The target is a winged helix-turn-helix transcriptional regulator from Actinomycetes.

Target sequence: MKLLSRSAAEAYASWFRCVADPTRLQVLHALACELRPMRVGEVAEAVGIAQSTASVHLQRLLDDEFVLVDRSGTASWYLVNAACLEQFPQAADQVMGTLVGSIPLPDAEVEAPWHCRAEAMTTPL

Starting minibinder: MPMFKVVLKQVKRKAKEEGEKRAERIIKKLEKKPSFENTTLLAQLFAALKTPEGRKQIKEIEKKA

Modelled complex:
Amino acid sequence: MKLLSRSAAEAYASWFRCVADPTRLQVLHALACELRPMRVGEVAEAVGIAQSTASVHLQRLLDDEFVLVDRSGTASWYLVNAACLEQFPQAADQVMGTLVGSIPLPDAEVEAPWHCRAEAMTTPL
Amino acid sequence: MPMFKVVLKQVKRKAKEEGEKRAERIIKKLEKKPSFENTTLLAQLFAALKTPEGRKQIKEIEKKA
């Protein structure tokens, strides 16, 4: 049996902290279901929240790289990060022992560790 | 289009890992024109590659590409 490595545990814990908010989960879910770039107003409408509220949650998701943003033109467009969409469910399965072995991290780990970097790139919470 | 570039890189890796030639052909076609429409198709392709059941969806994505 191979225990979850410390570095994997730190990454997974960071991911779980990011989604530990019911509204933010709904925001992420809306993007994951639509699988297309969405403006803040579209996200707000889909979830049933104010645009200012959606913007705060989208920024939090962006900071932990659960979403990508494109700020071209007069609007910001958000898309769920597909790598996190794949890896986040696998992380839960690995912790629960239903998926054996380490989850391979994407190229961002090599170039910029974008999946678990909120704690490393910002002051401690 | 930084969003397009990130999605493109992710789906290229996933398609190579799965050995899915149809997905590789779709990627070659879509990479020629960065756009939100093609970003959406690439994201949908990534999702389709996650499961064996998604192979039917790959054919539908190819029709749109």

All structures and binding outcomes here are computed predictions, and none comes from an assay.

## Mutant 1: M3->V

M3, in the binder's first helix, nestles among target residues P37, L68, V69, D70, Y78 and L79. M3->V is predicted to be strongly unfavorable for binding. The mutant finds no reliable placement on the target, perhaps because short, branched valine cannot fill the space methionine reaches. The starting design remains the incumbent, the best so far.

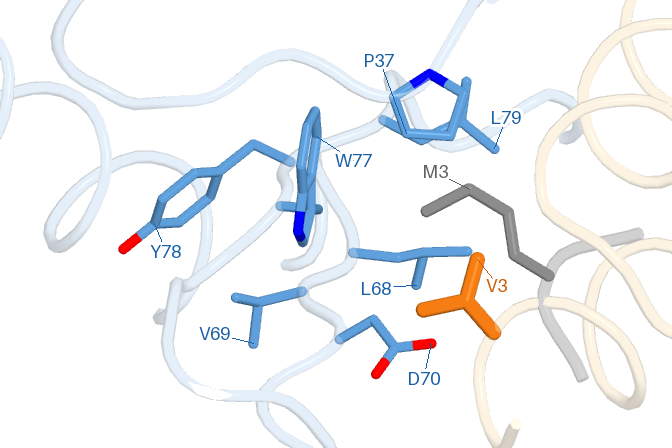
M3->V near target P37, L68 and L79, with the old side chain gray, the new one orange and target residues blue. These views use one predicted model apiece and draw its polar contacts as dashes; the discussion ignores those that don't recur across predictions.

## Mutant 2: F36->D

F36, in the binder's third helix, rests against target P37, D70 and W77. The F36->D change sharply decreases predicted affinity, and no trustworthy complex emerges. Aspartate probably costs twice, removing the ring that covers P37 and W77 and bringing a negative charge toward D70. F36 stays.

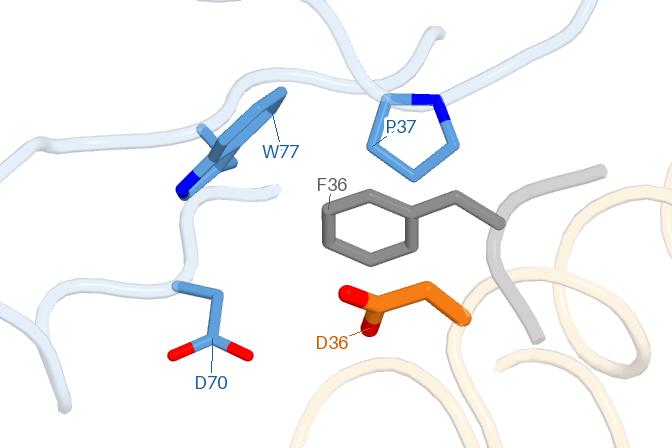
F36->D with target P37, D70 and W77.

## Mutant 3: F46->D

Further along that helix, F46 lies against target A82 and E86. When introduced into this binder, F46->D has little effect on predicted binding. Aspartate only grazes A82, so the ring's contacts apparently contribute little in this design. With nothing gained, the incumbent keeps F46.

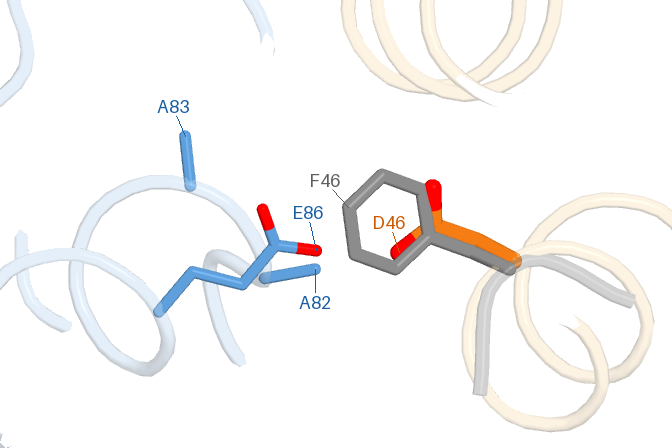
F46->D with target A82, A83 and E86.

## Mutant 4: T39->L

T39, also in the third helix, just brushes target L79. Given T39->L, the binder is expected to bind worse. Leucine contacts target P37 and L79, and binder A43 meets target L35, but binder M3 loses P37. The larger residue may disturb its neighbor's fit, and the swap is dropped.

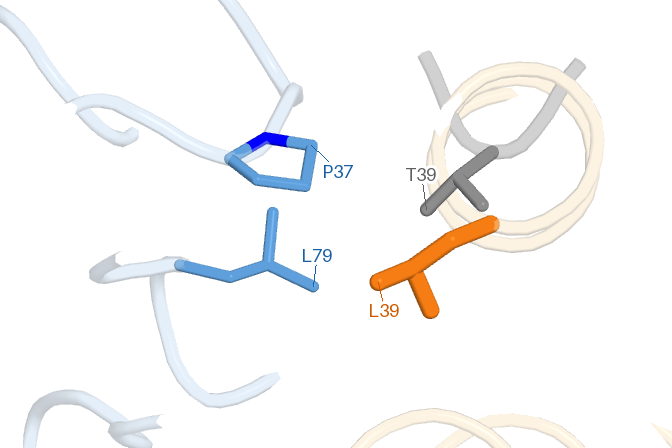
T39->L with target P37 and L79.

## Mutant 5: A47->V

A47, in the third helix, makes only glancing contact with target L35. For the A47->V variant, the interface is predicted to bind better. Valine sits properly against L35, and its extra methyl groups plausibly close a gap beside this hydrophobic loop residue. This mutant becomes the incumbent.

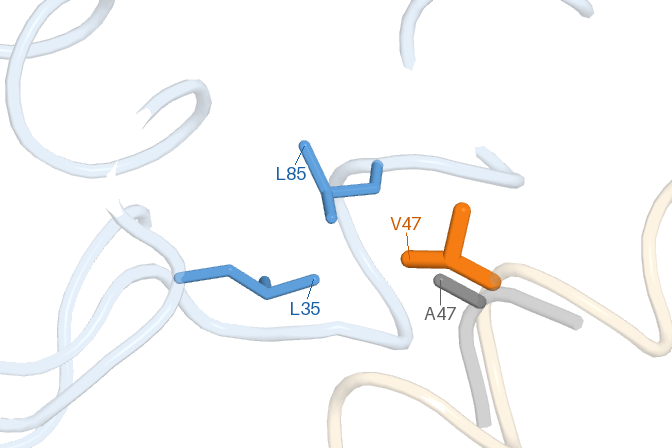
A47->V with target L35 and L85.

## Mutant 6: T39->S

This swap trims binder T39, which lightly touches target L79. With T39->S in place, predicted binding falls. Serine brushes L79 just as threonine does, so the contacts don't explain the loss. Since leucine is also predicted to do worse, threonine's size and shape may suit this spot, and it stays.

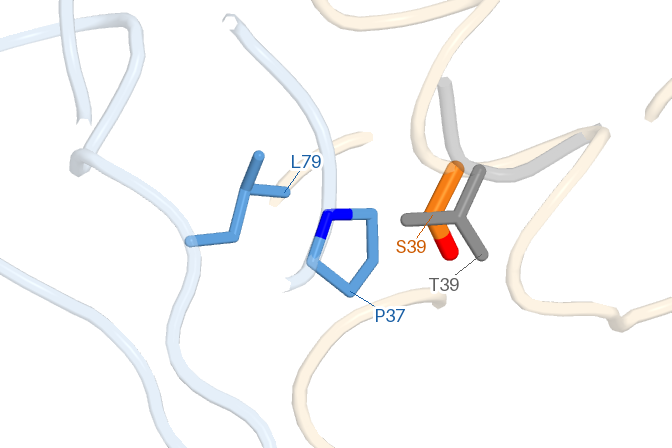
T39->S with target P37 and L79.

## Mutant 7: M3->K

In the incumbent, M3 occupies its pocket between target P37, L68 and L79 and makes a backbone hydrogen bond to D70. M3->K is predicted to be highly unfavorable, leaving no dependable binding arrangement. Lysine is long and flexible like methionine, but burying its charged tip is probably too costly, even near D70. The swap is discarded.

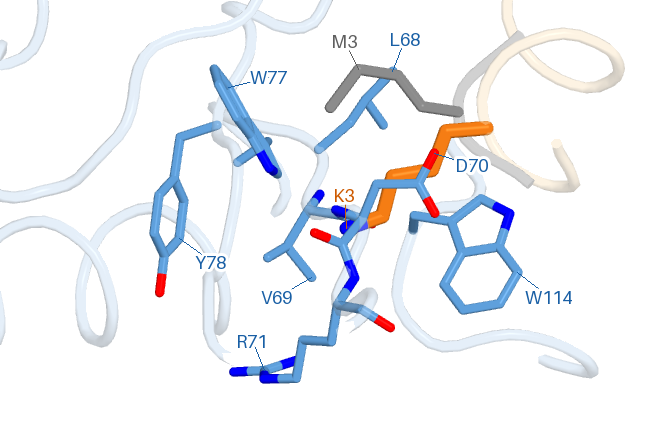
M3->K laid onto the earlier design's pose, near target L68, D70 and Y78.

## Mutant 8: V6->Y

V6, a helical turn from M3, leans on target L68. The V6->Y change greatly decreases computed affinity. Tyrosine keeps the L68 contact and also reaches target N81, hydrogen bonding to it. Those contacts don't account for the drop, though the bulky ring may keep the helix from seating well. V6 is retained.

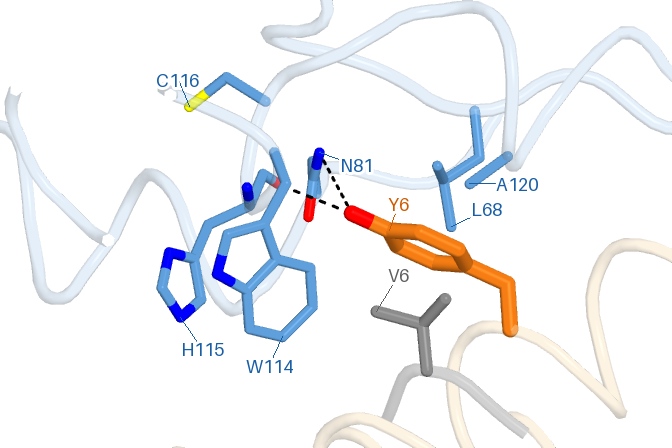
V6->Y with target residues including L68, N81 and W114.

## Mutant 9: R13->F

R13, in the first helix, has no consistent target partner at this stage. Introducing R13->F leaves predicted binding about the same. Phenylalanine meets P113 and W114 in the target's C-terminal stretch, and binder K9 also picks up P113. That stretch may be too mobile to reward added contact. The incumbent stands.

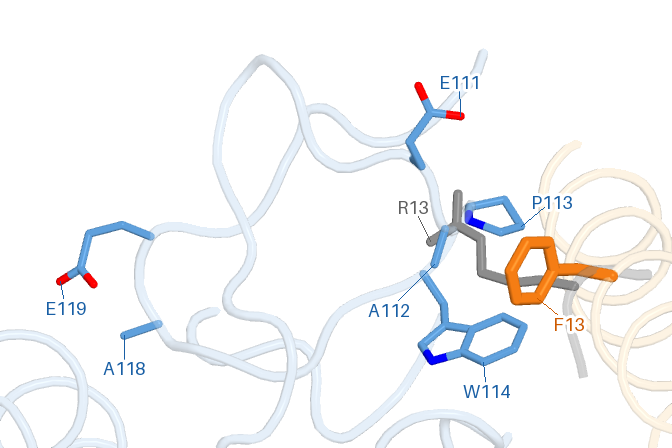
R13->F with target residues including P113 and W114.

## Mutant 10: M3->L

Here leucine replaces binder M3, which contacts target P37, L68, V69, D70, Y78 and L79. If the binder is given M3->L, it is predicted to bind worse, though the loss is milder than with valine or lysine. Leucine keeps most of those partners and adds W77, but loses Y78 and the backbone hydrogen bond to D70. Its greasy side chain seems to suit the pocket, while its branching fits less well. M3 stays.

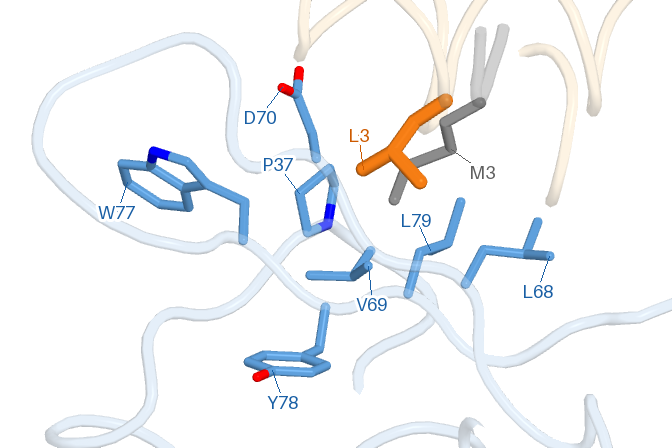
M3->L with target residues including P37, D70, W77 and Y78.

## Mutant 11: M3->Y

This mutant puts an aromatic ring where binder M3 lies against target P37 and the strands carrying L68 and L79. The M3->Y interface is predicted to bind far worse, and its geometry cannot be modelled with confidence. Tyrosine is probably too wide and rigid. Taken together, the swaps here suggest a pocket that prefers a slender, flexible, uncharged chain, so methionine is kept.

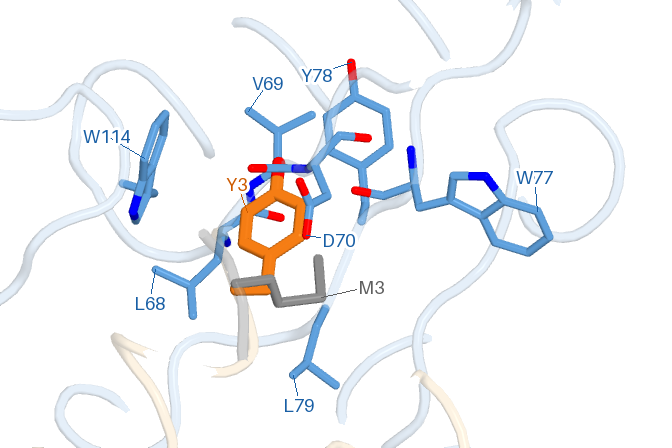
M3->Y laid onto the earlier design's pose, near target L68, Y78 and L79.

## Mutant 12: K50->L

K50, in the third helix, hydrogen bonds to the backbone of target L85 and lies along E86. With K50->L in place, predicted binding rises. Leucine gives up the hydrogen bond but contacts both L85 and E86, while binder R13 forms a salt bridge with E86. Covering L85 with a nonpolar group likely helps, and the new bridge may contribute. The incumbent now carries V47 and L50.

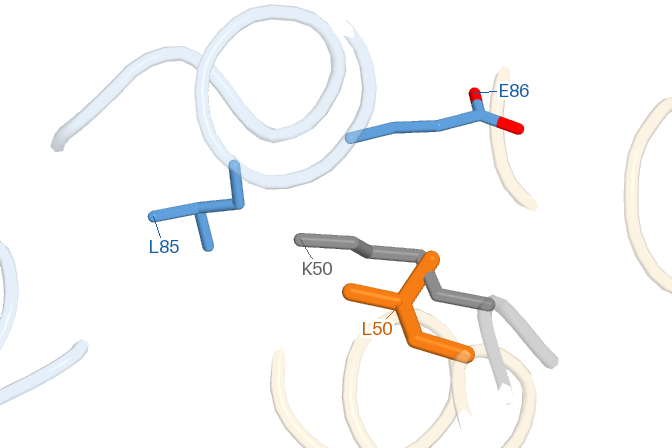
K50->L with target L85 and E86.

## Mutant 13: A43->V

A43, a turn before V47 in the binder, sits against target L35. A43->V is predicted to be roughly neutral for binding. Valine touches the same leucine and finds no new partner, suggesting that there is room for it but little left to cover. Alanine stays.

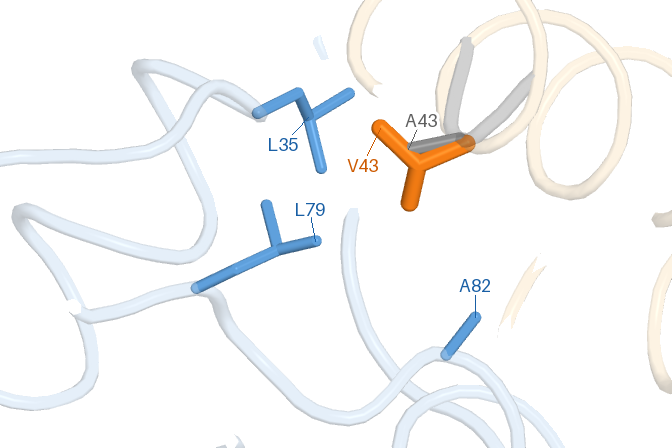
A43->V with target L35, L79 and A82, the old binder laid onto the new pose.

## Mutant 14: P2->H

P2, at the start of the first helix, contacts target M121. The P2->H change does not appreciably alter predicted affinity. Histidine exchanges that contact for a backbone hydrogen bond to target D70. The trade may simply be even, and the incumbent is unchanged.

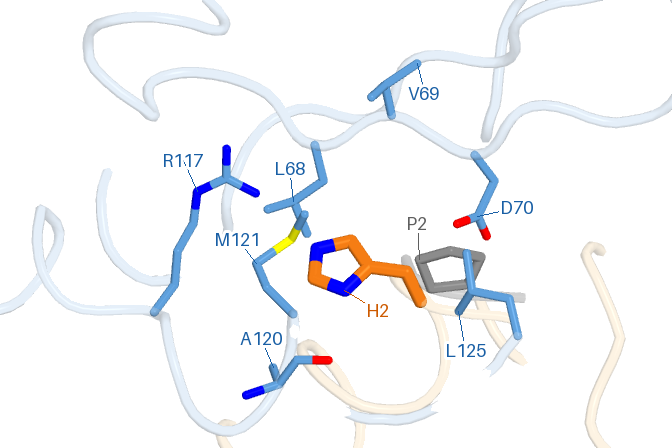
P2->H with target residues including D70 and M121.

## Mutant 15: V7->Y

V7, in the first helix, only skims target L68 and L79. When introduced into this binder, V7->Y improves predicted binding. The ring fits against target L68, L79, A82 and L85, and tyrosine hydrogen bonds to the backbone of V80 and A82. Binder Q10 loses its hydrogen bond to target N81 but meets A82, and binder F46 reaches L85. Tyrosine seems to fill a vacant hydrophobic hollow while finding polar partners for its hydroxyl. Y7 joins V47 and L50 in the incumbent.

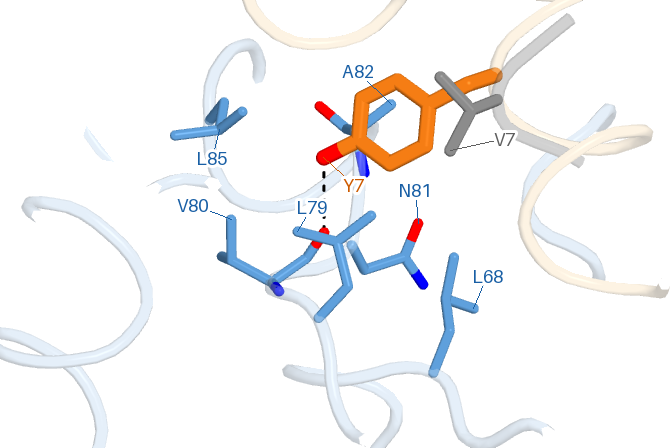
V7->Y with target L68, L79, V80, N81, A82 and L85.

## Mutant 16: L50->I

Binder L50 rests on target L85 and E86. Given L50->I, the binder is expected to bind about as well as before. Isoleucine keeps L85 and lets go of E86, which suggests that covering L85 is this position's main job. Leucine is carried forward.

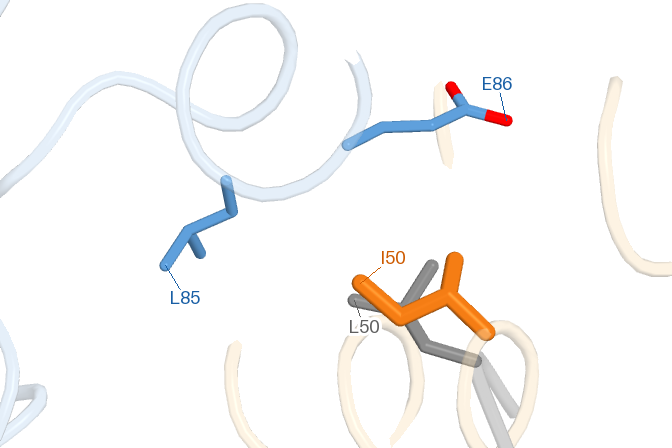
L50->I with target L85 and E86.

## Mutant 17: R13->H

Binder R13 now forms a salt bridge with target E86. For the R13->H variant, the interface is predicted to bind worse. Histidine holds no lasting target contact, and binder Y7 loses target L85. Shorter and mostly uncharged, histidine probably cannot replace the bridge. The neutral R13->F result fits, since that swap came before the bridge formed. R13 stays.

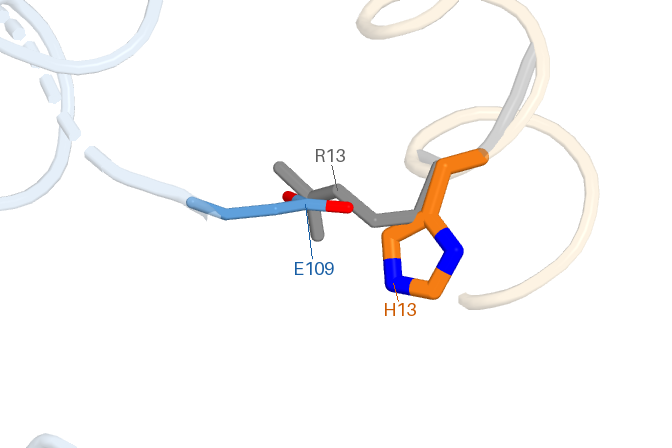
R13->H with target E109, the old binder laid onto the new pose.

## What this target wants

The best design combines V7->Y, A47->V and K50->L. It is predicted to bind far better than the start, with a confidently modelled interface.

Final sequence: MPMFKVYLKQVKRKAKEEGEKRAERIIKKLEKKPSFENTTLLAQLFVALLTPEGRKQIKEIEKKA

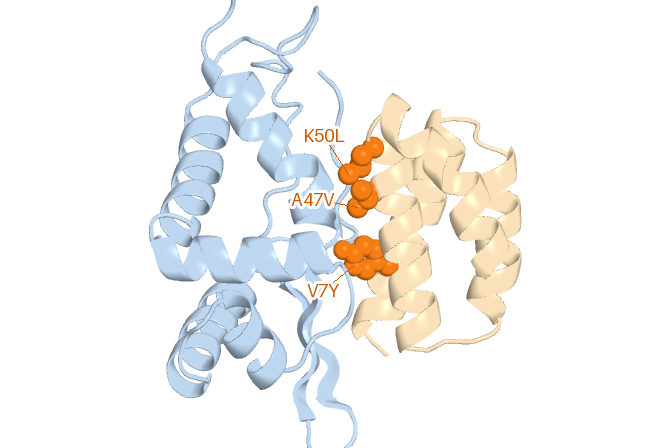
The final complex, with the target pale blue, the binder pale orange and side chains that differ from the start as orange spheres.

The predictions favor a largely hydrophobic face built from the binder's first and third helices. Its anchors are methionine at 3, between target P37 and the L68 and L79 strands, and phenylalanine at 36, over P37 and W77. Around them, the models prefer tyrosine at 7 for packing and backbone hydrogen bonds, valine at 47 against target L35, and leucine or isoleucine at 50 against L85. Arginine is favored at 13 once it pairs with target E86, which binder K14 also bridges.

The predictions argue against shortening, branching, charging or widening M3, putting an acid at 36, placing a bulky ring at 6, or exchanging T39 for serine or leucine. Positions 2, 43 and 46 tolerate the swaps tried. Extra contacts alone are a poor guide, as those with the target's C-terminal stretch bring no predicted gain. The modelled improvements come from nonpolar packing on target L35, L68, L79 and L85.